Student: The target is the cell division protein SepF from Synechococcus: MIFCFLPPELLILHCSKHADAFIAGAAIREQKSVLINTQAMEPKAAQRLLDFVAGAVHALSGNALRISADCFLFTPYQVLVDLMPSDELDFVHT

The starting nanobody is: EVQLVESGGGVVQPGRSLRLSCAASGFTFSEHAMHWVRQAPGKGLEWIGNIDAWGTPDYNPSLKSLVTISRDDSTNTLYLQMNSLRAEDTAIYYCARSEKMLGPGGLDDIDSWGKGTLVTVSS

Backbone model:
Amino acid sequence: MIFCFLPPELLILHCSKHADAFIAGAAIREQKSVLINTQAMEPKAAQRLLDFVAGAVHALSGNALRISADCFLFTPYQVLVDLMPSDELDFVHT
Amino acid sequence: EVQLVESGGGVVQPGRSLRLSCAASGFTFSEHAMHWVRQAPGKGLEWIGNIDAWGTPDYNPSLKSLVTISRDDSTNTLYLQMNSLRAEDTAIYYCARSEKMLGPGGLDDIDSWGKGTLVTVSS
């Protein structure tokens, strides 16, 4: 092996309040992926948190994926996310 | 300045498929979730679904198996694919812009509307 990179990190947040958005935002800025569960939040507070994180992720050219009503994956731009099974390495052509 | 122009409407036979397009201009299309909404004659507005800034759709549960929403940010175009059309799908179909990148379902975050395109499903 010729190179040494820090492995990607995944932060899993069971969010309970808006301030948890800052933890998610910091993680994305540090090139980590974040899985956010908002089930424990009031709907309006959850949406405010998601708006904040989505804005930060978009500004950094990152990715967002809604997995379910209350579960969201946010990744930095270099993380490839595949929503469906793939037989081949679709990434080869990127 | 914001313009949303729907096209692809018309008269179609029951059981057929139809794809509607919405050409967007006057704003940064890729930064907004986008909606499709319809209004049947004599009825209120019915939310069909939306698609967020990253291309993930969310649908009205009653229509989920019948429609597909997609977007092409390179051409600033929103699409609605409708399958197995029935007379009850006769409506004016509206393209709408969300104020949010990742928004809830429904109509509450819509800040701009297109003129609509009429789809008539008739023998």

Tutor: Every structure and every change in binding here comes from a computed prediction of the variant's interface, not from measurement.

Student: The first round swaps Lys100 to Glu in the binder's CDR3 loop, where the lysine forms a salt bridge with target Asp51. Is binding lost?

Tutor: Yes, predicted binding declines. No reliable pose emerges, but glutamate reverses the charge, probably turning attraction to Asp51 into repulsion.

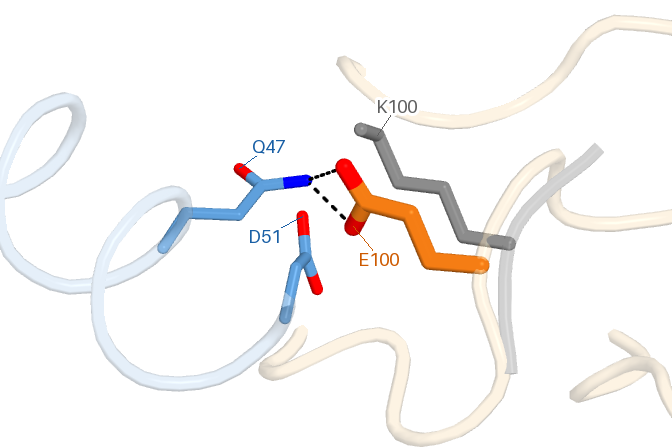
Lys100 to Glu beside target Gln47 and Asp51, with the old side chain gray, the new one orange and target residues blue. These views use one predicted model apiece and draw its polar contacts as dashes; the text follows the consensus of the predictions, so the two can differ.

Student: Binder Ser30 in CDR1 grazes target His58, and Thr56 in CDR2 brushes target Ala64, Leu65 and Arg66. What's the likely effect of Ser30 to Thr with Thr56 to Arg?

Tutor: Likely a large loss in binding, with no dependable pose. A long, positive side chain near target Arg66 could be crowded or repelled, though either swap may contribute.

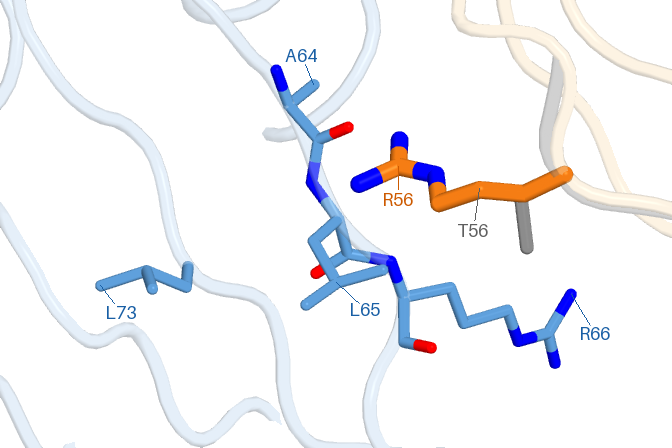
Thr56 to Arg, overlaid on the earlier pose, near target Ala64, Leu65 and Arg66.

Student: Pro104 in CDR3 rests against target Gln47. How would Pro104 to Glu change the interaction?

Tutor: It would weaken it, the prediction says, leaving the binder's placement uncertain. A charged group may be a poor substitute for proline's nonpolar ring here.

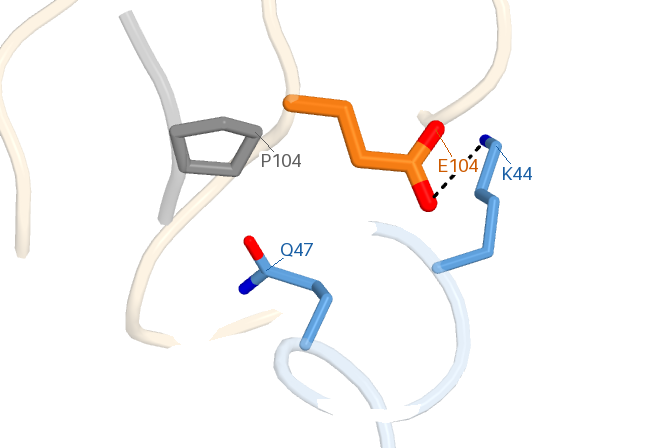
Pro104 to Glu near target Lys44 and Gln47.

Student: Back to the binder's light touch on target His58. Would Ser30 to Asn hurt its grip?

Tutor: No, predicted binding holds steady. Asn30 makes a backbone hydrogen bond with His58, apparently adding little, so the start remains the best design so far.

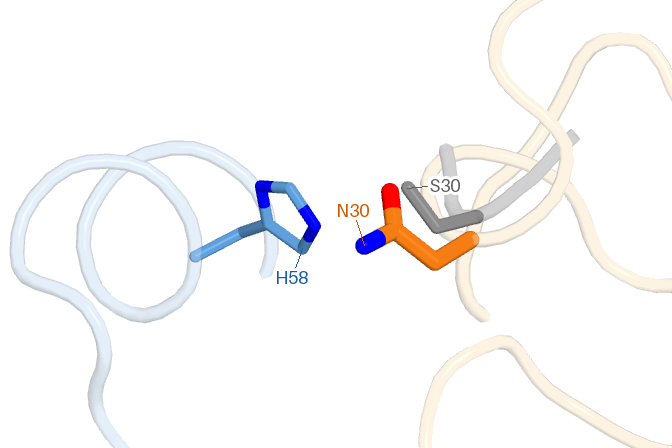
Ser30 to Asn beside target His58.

Student: Glu31 in CDR1 leans on target His58, and binder Lys100 pairs with target Asp51. How does Glu31 to Met with Lys100 to Gly alter recognition?

Tutor: Predicted recognition worsens, and the pose is unclear. Glycine gives up the salt bridge and may loosen the loop, but this round can't separate the swaps.

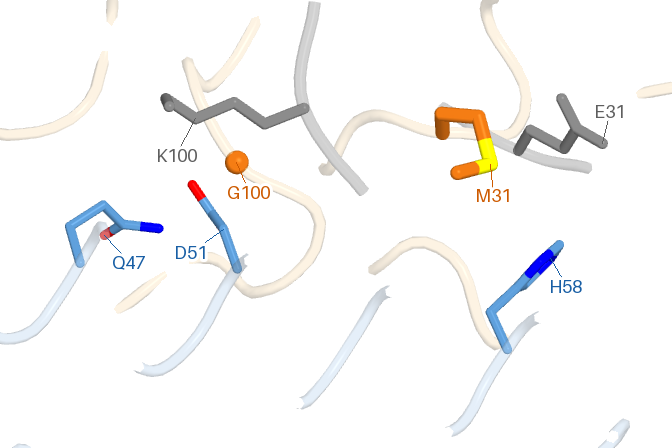
Lys100 to Gly and Glu31 to Met, with target Gln47, Asp51 and His58.

Student: Now Glu31 to Phe alone, at that same contact with target His58. Claim: this variant and the best design so far bind about equally. True or false?

Tutor: True, about equally in the prediction, so it isn't kept. Phenylalanine also lies against His58, suggesting this contact doesn't need a negative charge.

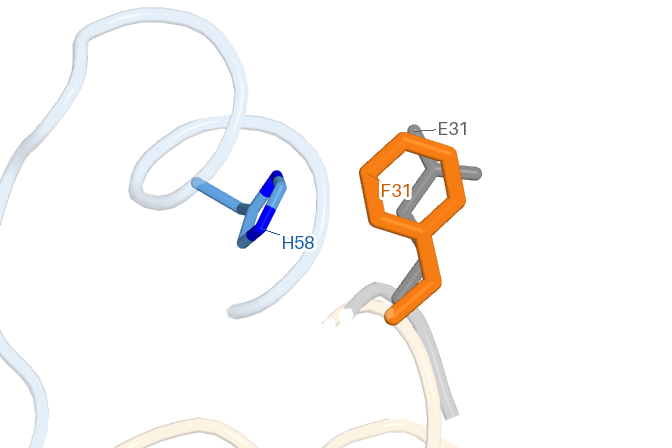
Glu31 to Phe beside target His58.

Student: Trp54 in CDR2 nestles against target Ala54, His58, Asn63 and Ala64, and hydrogen bonds to target Gly62's backbone. Is binding lost with Trp54 to His, plus Glu31 to Thr beside His58?

Tutor: Yes, predicted binding declines sharply, with no trustworthy pose. The smaller, more polar histidine may cover this patch poorly, although threonine could share the blame.

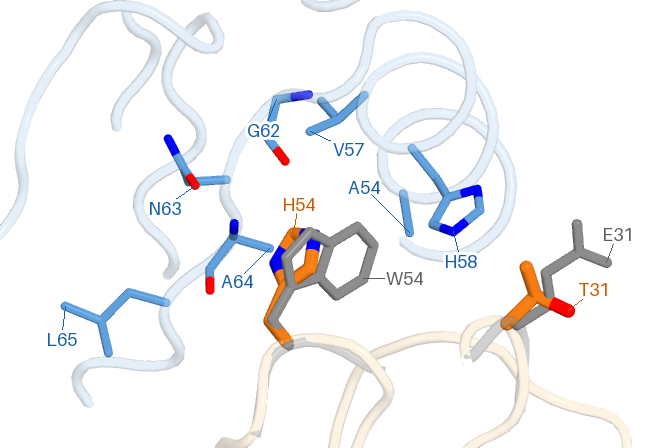
Trp54 to His and Glu31 to Thr, overlaid on the earlier pose, near target Ala54, His58, Gly62 and Ala64.

Student: Binder Thr56 only skims the target strand from Ala64 to Arg66. What's the likely effect of Thr56 to Met?

Tutor: Likely a loss in binding. The new contacts are uncertain, but there may be little room for a long side chain beside that strand.

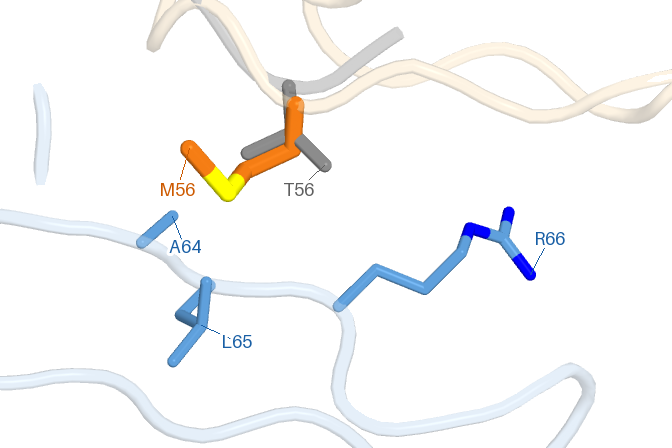
Thr56 to Met near target Ala64, Leu65 and Arg66.

Student: How would Trp54 to Tyr alone change the interaction, replacing the ring that contacts target His58 and Ala64?

Tutor: It would weaken it greatly in the prediction, and no convincing pose appears. Tyrosine is still aromatic, but it lacks tryptophan's ring nitrogen, the probable partner of target Gly62, and its hydroxyl may be costly to bury.

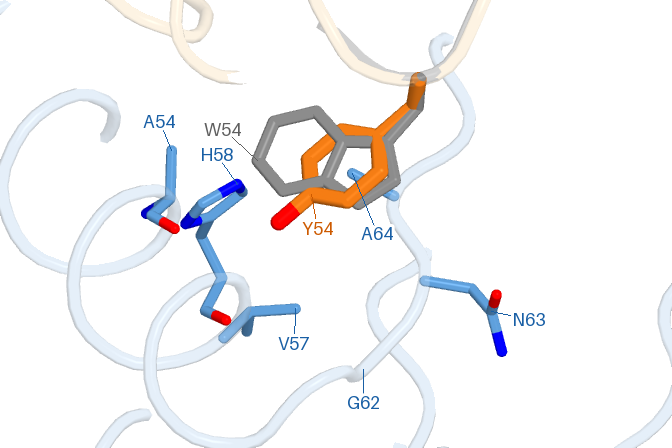
Trp54 to Tyr, overlaid on the earlier pose, near target Ala54, Val57, His58 and Gly62.

Student: Leu102 in CDR3 touches target Phe72 and makes a backbone hydrogen bond with target Gln47. Would Leu102 to Ile, together with Trp54 to Tyr, hurt the grip?

Tutor: Yes, it would weaken predicted binding, though less than the tyrosine alone. Isoleucine may offset some of the damage, but without a reliable pose the reason is unclear.

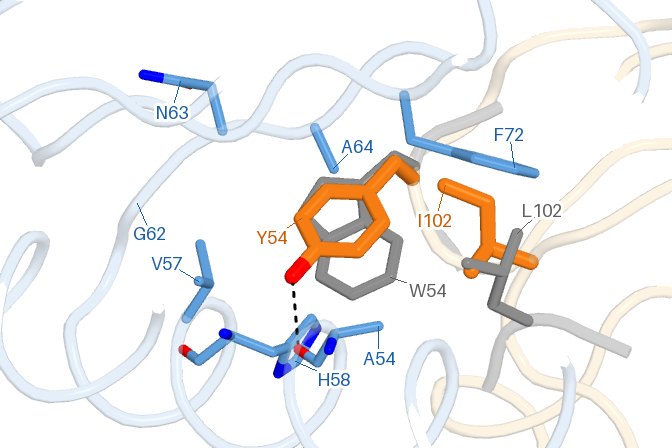
Trp54 to Tyr and Leu102 to Ile, with target Ala54, His58, Ala64 and Phe72.

Student: Next come Thr56 to Lys, where the threonine brushes target Arg66, and Pro104 to His, where the proline meets target Gln47. How do they alter recognition?

Tutor: Predicted recognition becomes far worse, and the pose is unresolved. Lysine is another long side chain at binder position 56, consistent with crowding, but histidine's part is unknown.

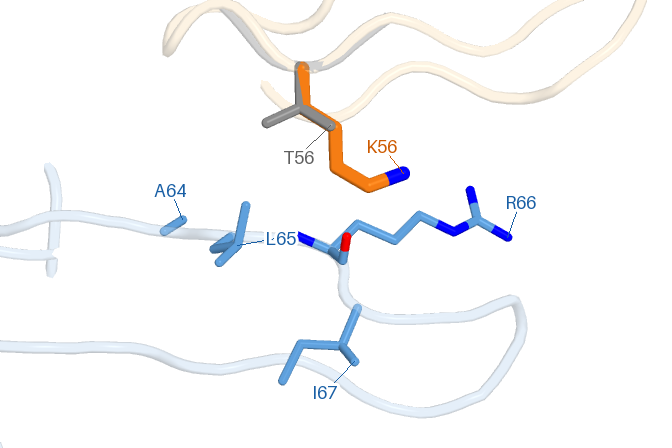
Thr56 to Lys, overlaid on the earlier pose, near target Ala64, Leu65 and Arg66.

Student: This round pairs Trp54 to Phe, on the patch around target His58, with Thr56 to Asn, at the light contact with target Ala64. Claim: the variant and the best design so far bind about equally. True or false?

Tutor: False; the variant is predicted to bind better, and both swaps carry forward. Phe54 fits against target Ala54, Val57, His58, Gly62, Asn63 and Ala64, while Asn56 hydrogen bonds to Ala64's backbone. A ring without polar atoms may suit that patch, and a short amide the strand, but neither swap can take sole credit.

The pose also shifts. Binder Ser30 gains a backbone hydrogen bond with target His58, and binder Met101 settles onto target Ala54 and Gly55. The binder loses Glu31's packing, Lys100's salt bridge and Leu102's hydrogen bond.

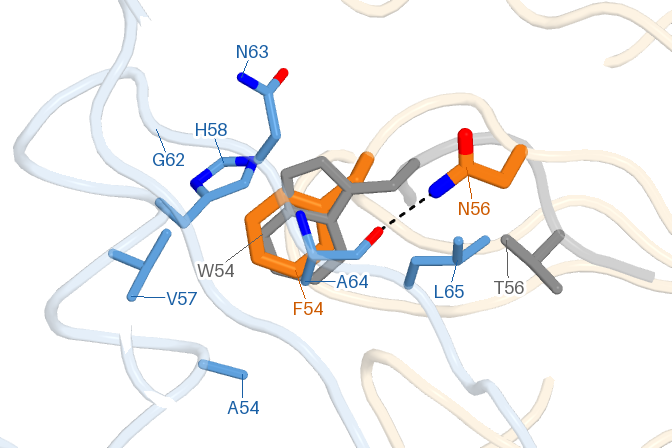
Trp54 to Phe and Thr56 to Asn, with target Ala54, Val57, His58 and Ala64.

Student: In this pose, binder Pro104 just grazes target Arg66. Is binding lost with Pro104 to Leu?

Tutor: No, the prediction shows a gain, making this the best design so far. Leu104 reaches target Gln47, Leu50 and Phe72, probably covering hydrophobic surface that proline leaves open. Binder Lys100 regains its salt bridge, and binder Leu102 trades target Ala64 and Phe74 for Leu50.

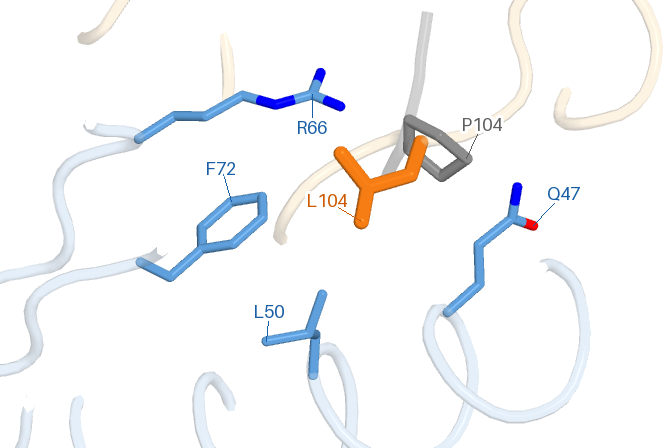
Pro104 to Leu, with the old binder overlaid on the new pose, near target Gln47, Leu50, Arg66 and Phe72.

Student: Binder Leu102 now sits against target Leu50, Ala54 and Phe72. What's the likely effect of Leu102 to Phe?

Tutor: Likely a loss in binding. The ring adds contacts with target Ala64 and Phe74, but binder Phe54 loses its packing against target Val57 and Gly62, and the salt bridge breaks. The extra bulk seems to unsettle the rest of the interface.

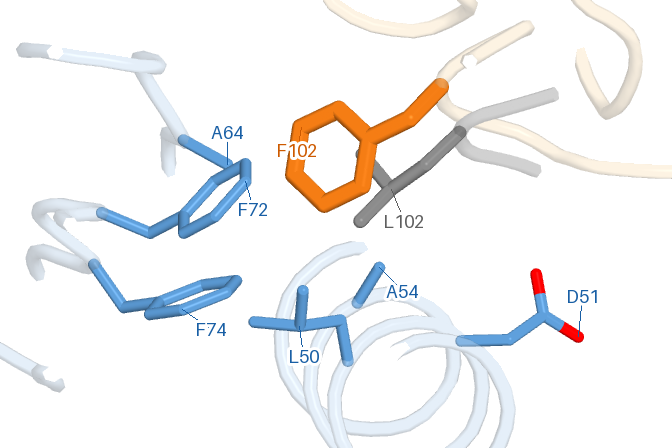
Leu102 to Phe among target Leu50, Ala54, Ala64, Phe72 and Phe74.

Student: Binder Glu31 now hardly reaches target His58. How would Glu31 to Ala, combined with that same Leu102 to Phe, change the interaction?

Tutor: It would weaken it severely, by the prediction. Ala31 still only grazes His58, while Phe102 contacts target Ala54, Ala64 and Phe72 but loses Leu50. Alanine appears to deepen the loss, though its own contacts don't explain why.

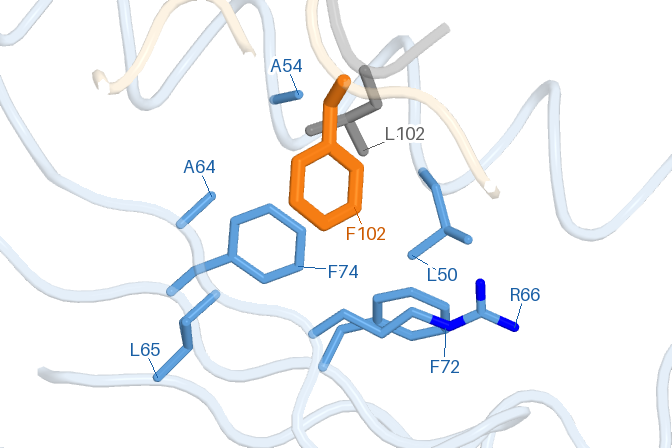
Leu102 to Phe near target Leu50, Ala54, Ala64 and Phe72.

Student: Binder Lys100 both presses against target Asp51 and forms a salt bridge with it. Would Lys100 to Tyr hurt the grip?

Tutor: No, it would improve predicted binding, and the swap is kept. Tyr100 lies across target Gln47 and Asp51, and binder Met101 gains a backbone hydrogen bond with Asp51. Binder Leu104 picks up target Arg66, while binder Leu102 loses target Phe72. A broad ring against the helix apparently more than repays the lost charge pair.

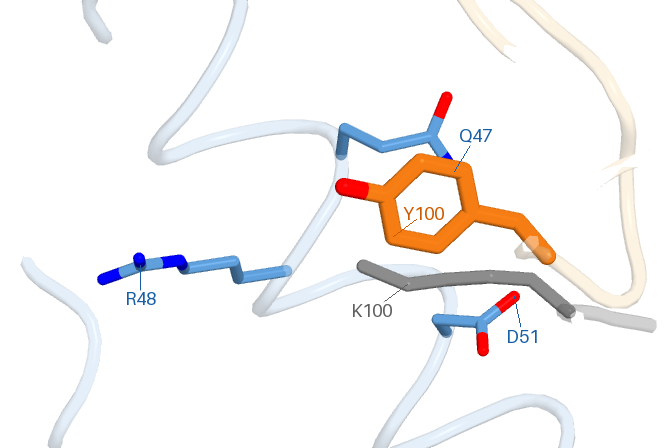
Lys100 to Tyr beside target Gln47, Arg48 and Asp51.

Student: Besides that hydrogen bond, Met101 in CDR3 lies along target Asp51, Ala54, Gly55 and His58. How does Met101 to Leu alter recognition?

Tutor: Predicted recognition is essentially unchanged, so methionine stays. Leucine keeps the same contacts, probably because it is similarly sized and nonpolar. Binder Leu102 gains a backbone hydrogen bond with target Asp51, while binder Leu104 loses target Arg66.

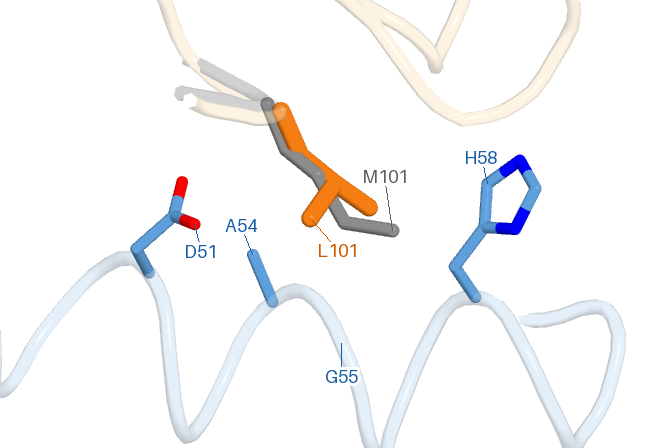
Met101 to Leu beside target Asp51, Ala54, Gly55 and His58.

Student: Which design is best overall?

Tutor: The one carrying Trp54 to Phe, Thr56 to Asn, Lys100 to Tyr and Pro104 to Leu. It is predicted to bind far better than the start, with moderate confidence in its interface. Its sequence is: EVQLVESGGGVVQPGRSLRLSCAASGFTFSEHAMHWVRQAPGKGLEWIGNIDAFGNPDYNPSLKSLVTISRDDSTNTLYLQMNSLRAEDTAIYYCARSEYMLGLGGLDDIDSWGKGTLVTVSS

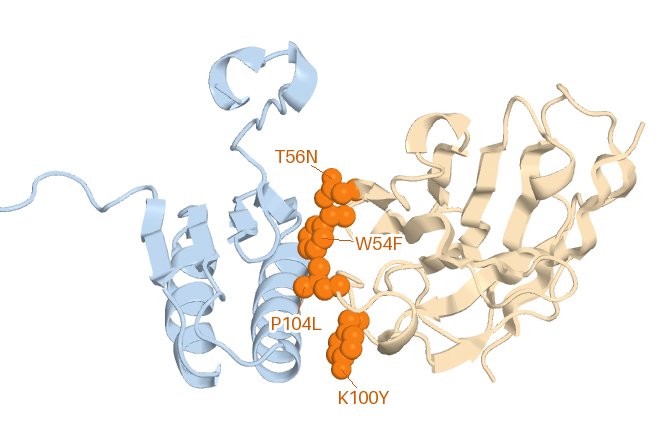
The final complex, with the target pale blue, the binder pale orange and side chains that differ from the start as orange spheres.

Student: What does this target want from a binder?

Tutor: The predictions favor mostly nonpolar side chains over the target's helical face from Gln47 to His58 and its neighbouring strands. In the binder's CDR2, they favor phenylalanine at 54 together with a short hydrogen bonding residue, asparagine, at 56. In CDR3, they favor tyrosine at 100 against target Gln47 and Asp51, methionine or leucine at 101 along the helix, leucine at 102 against target Leu50 and Ala54, and leucine at 104 against target Arg66 and Phe72.

CDR1 offers a backbone hydrogen bond at 30 and, in the starting design, tolerates asparagine there or phenylalanine at 31. The predictions argue against long side chains at binder position 56, tyrosine and possibly histidine at 54, glutamate at 100 or 104, and phenylalanine at 102, especially alongside alanine at 31.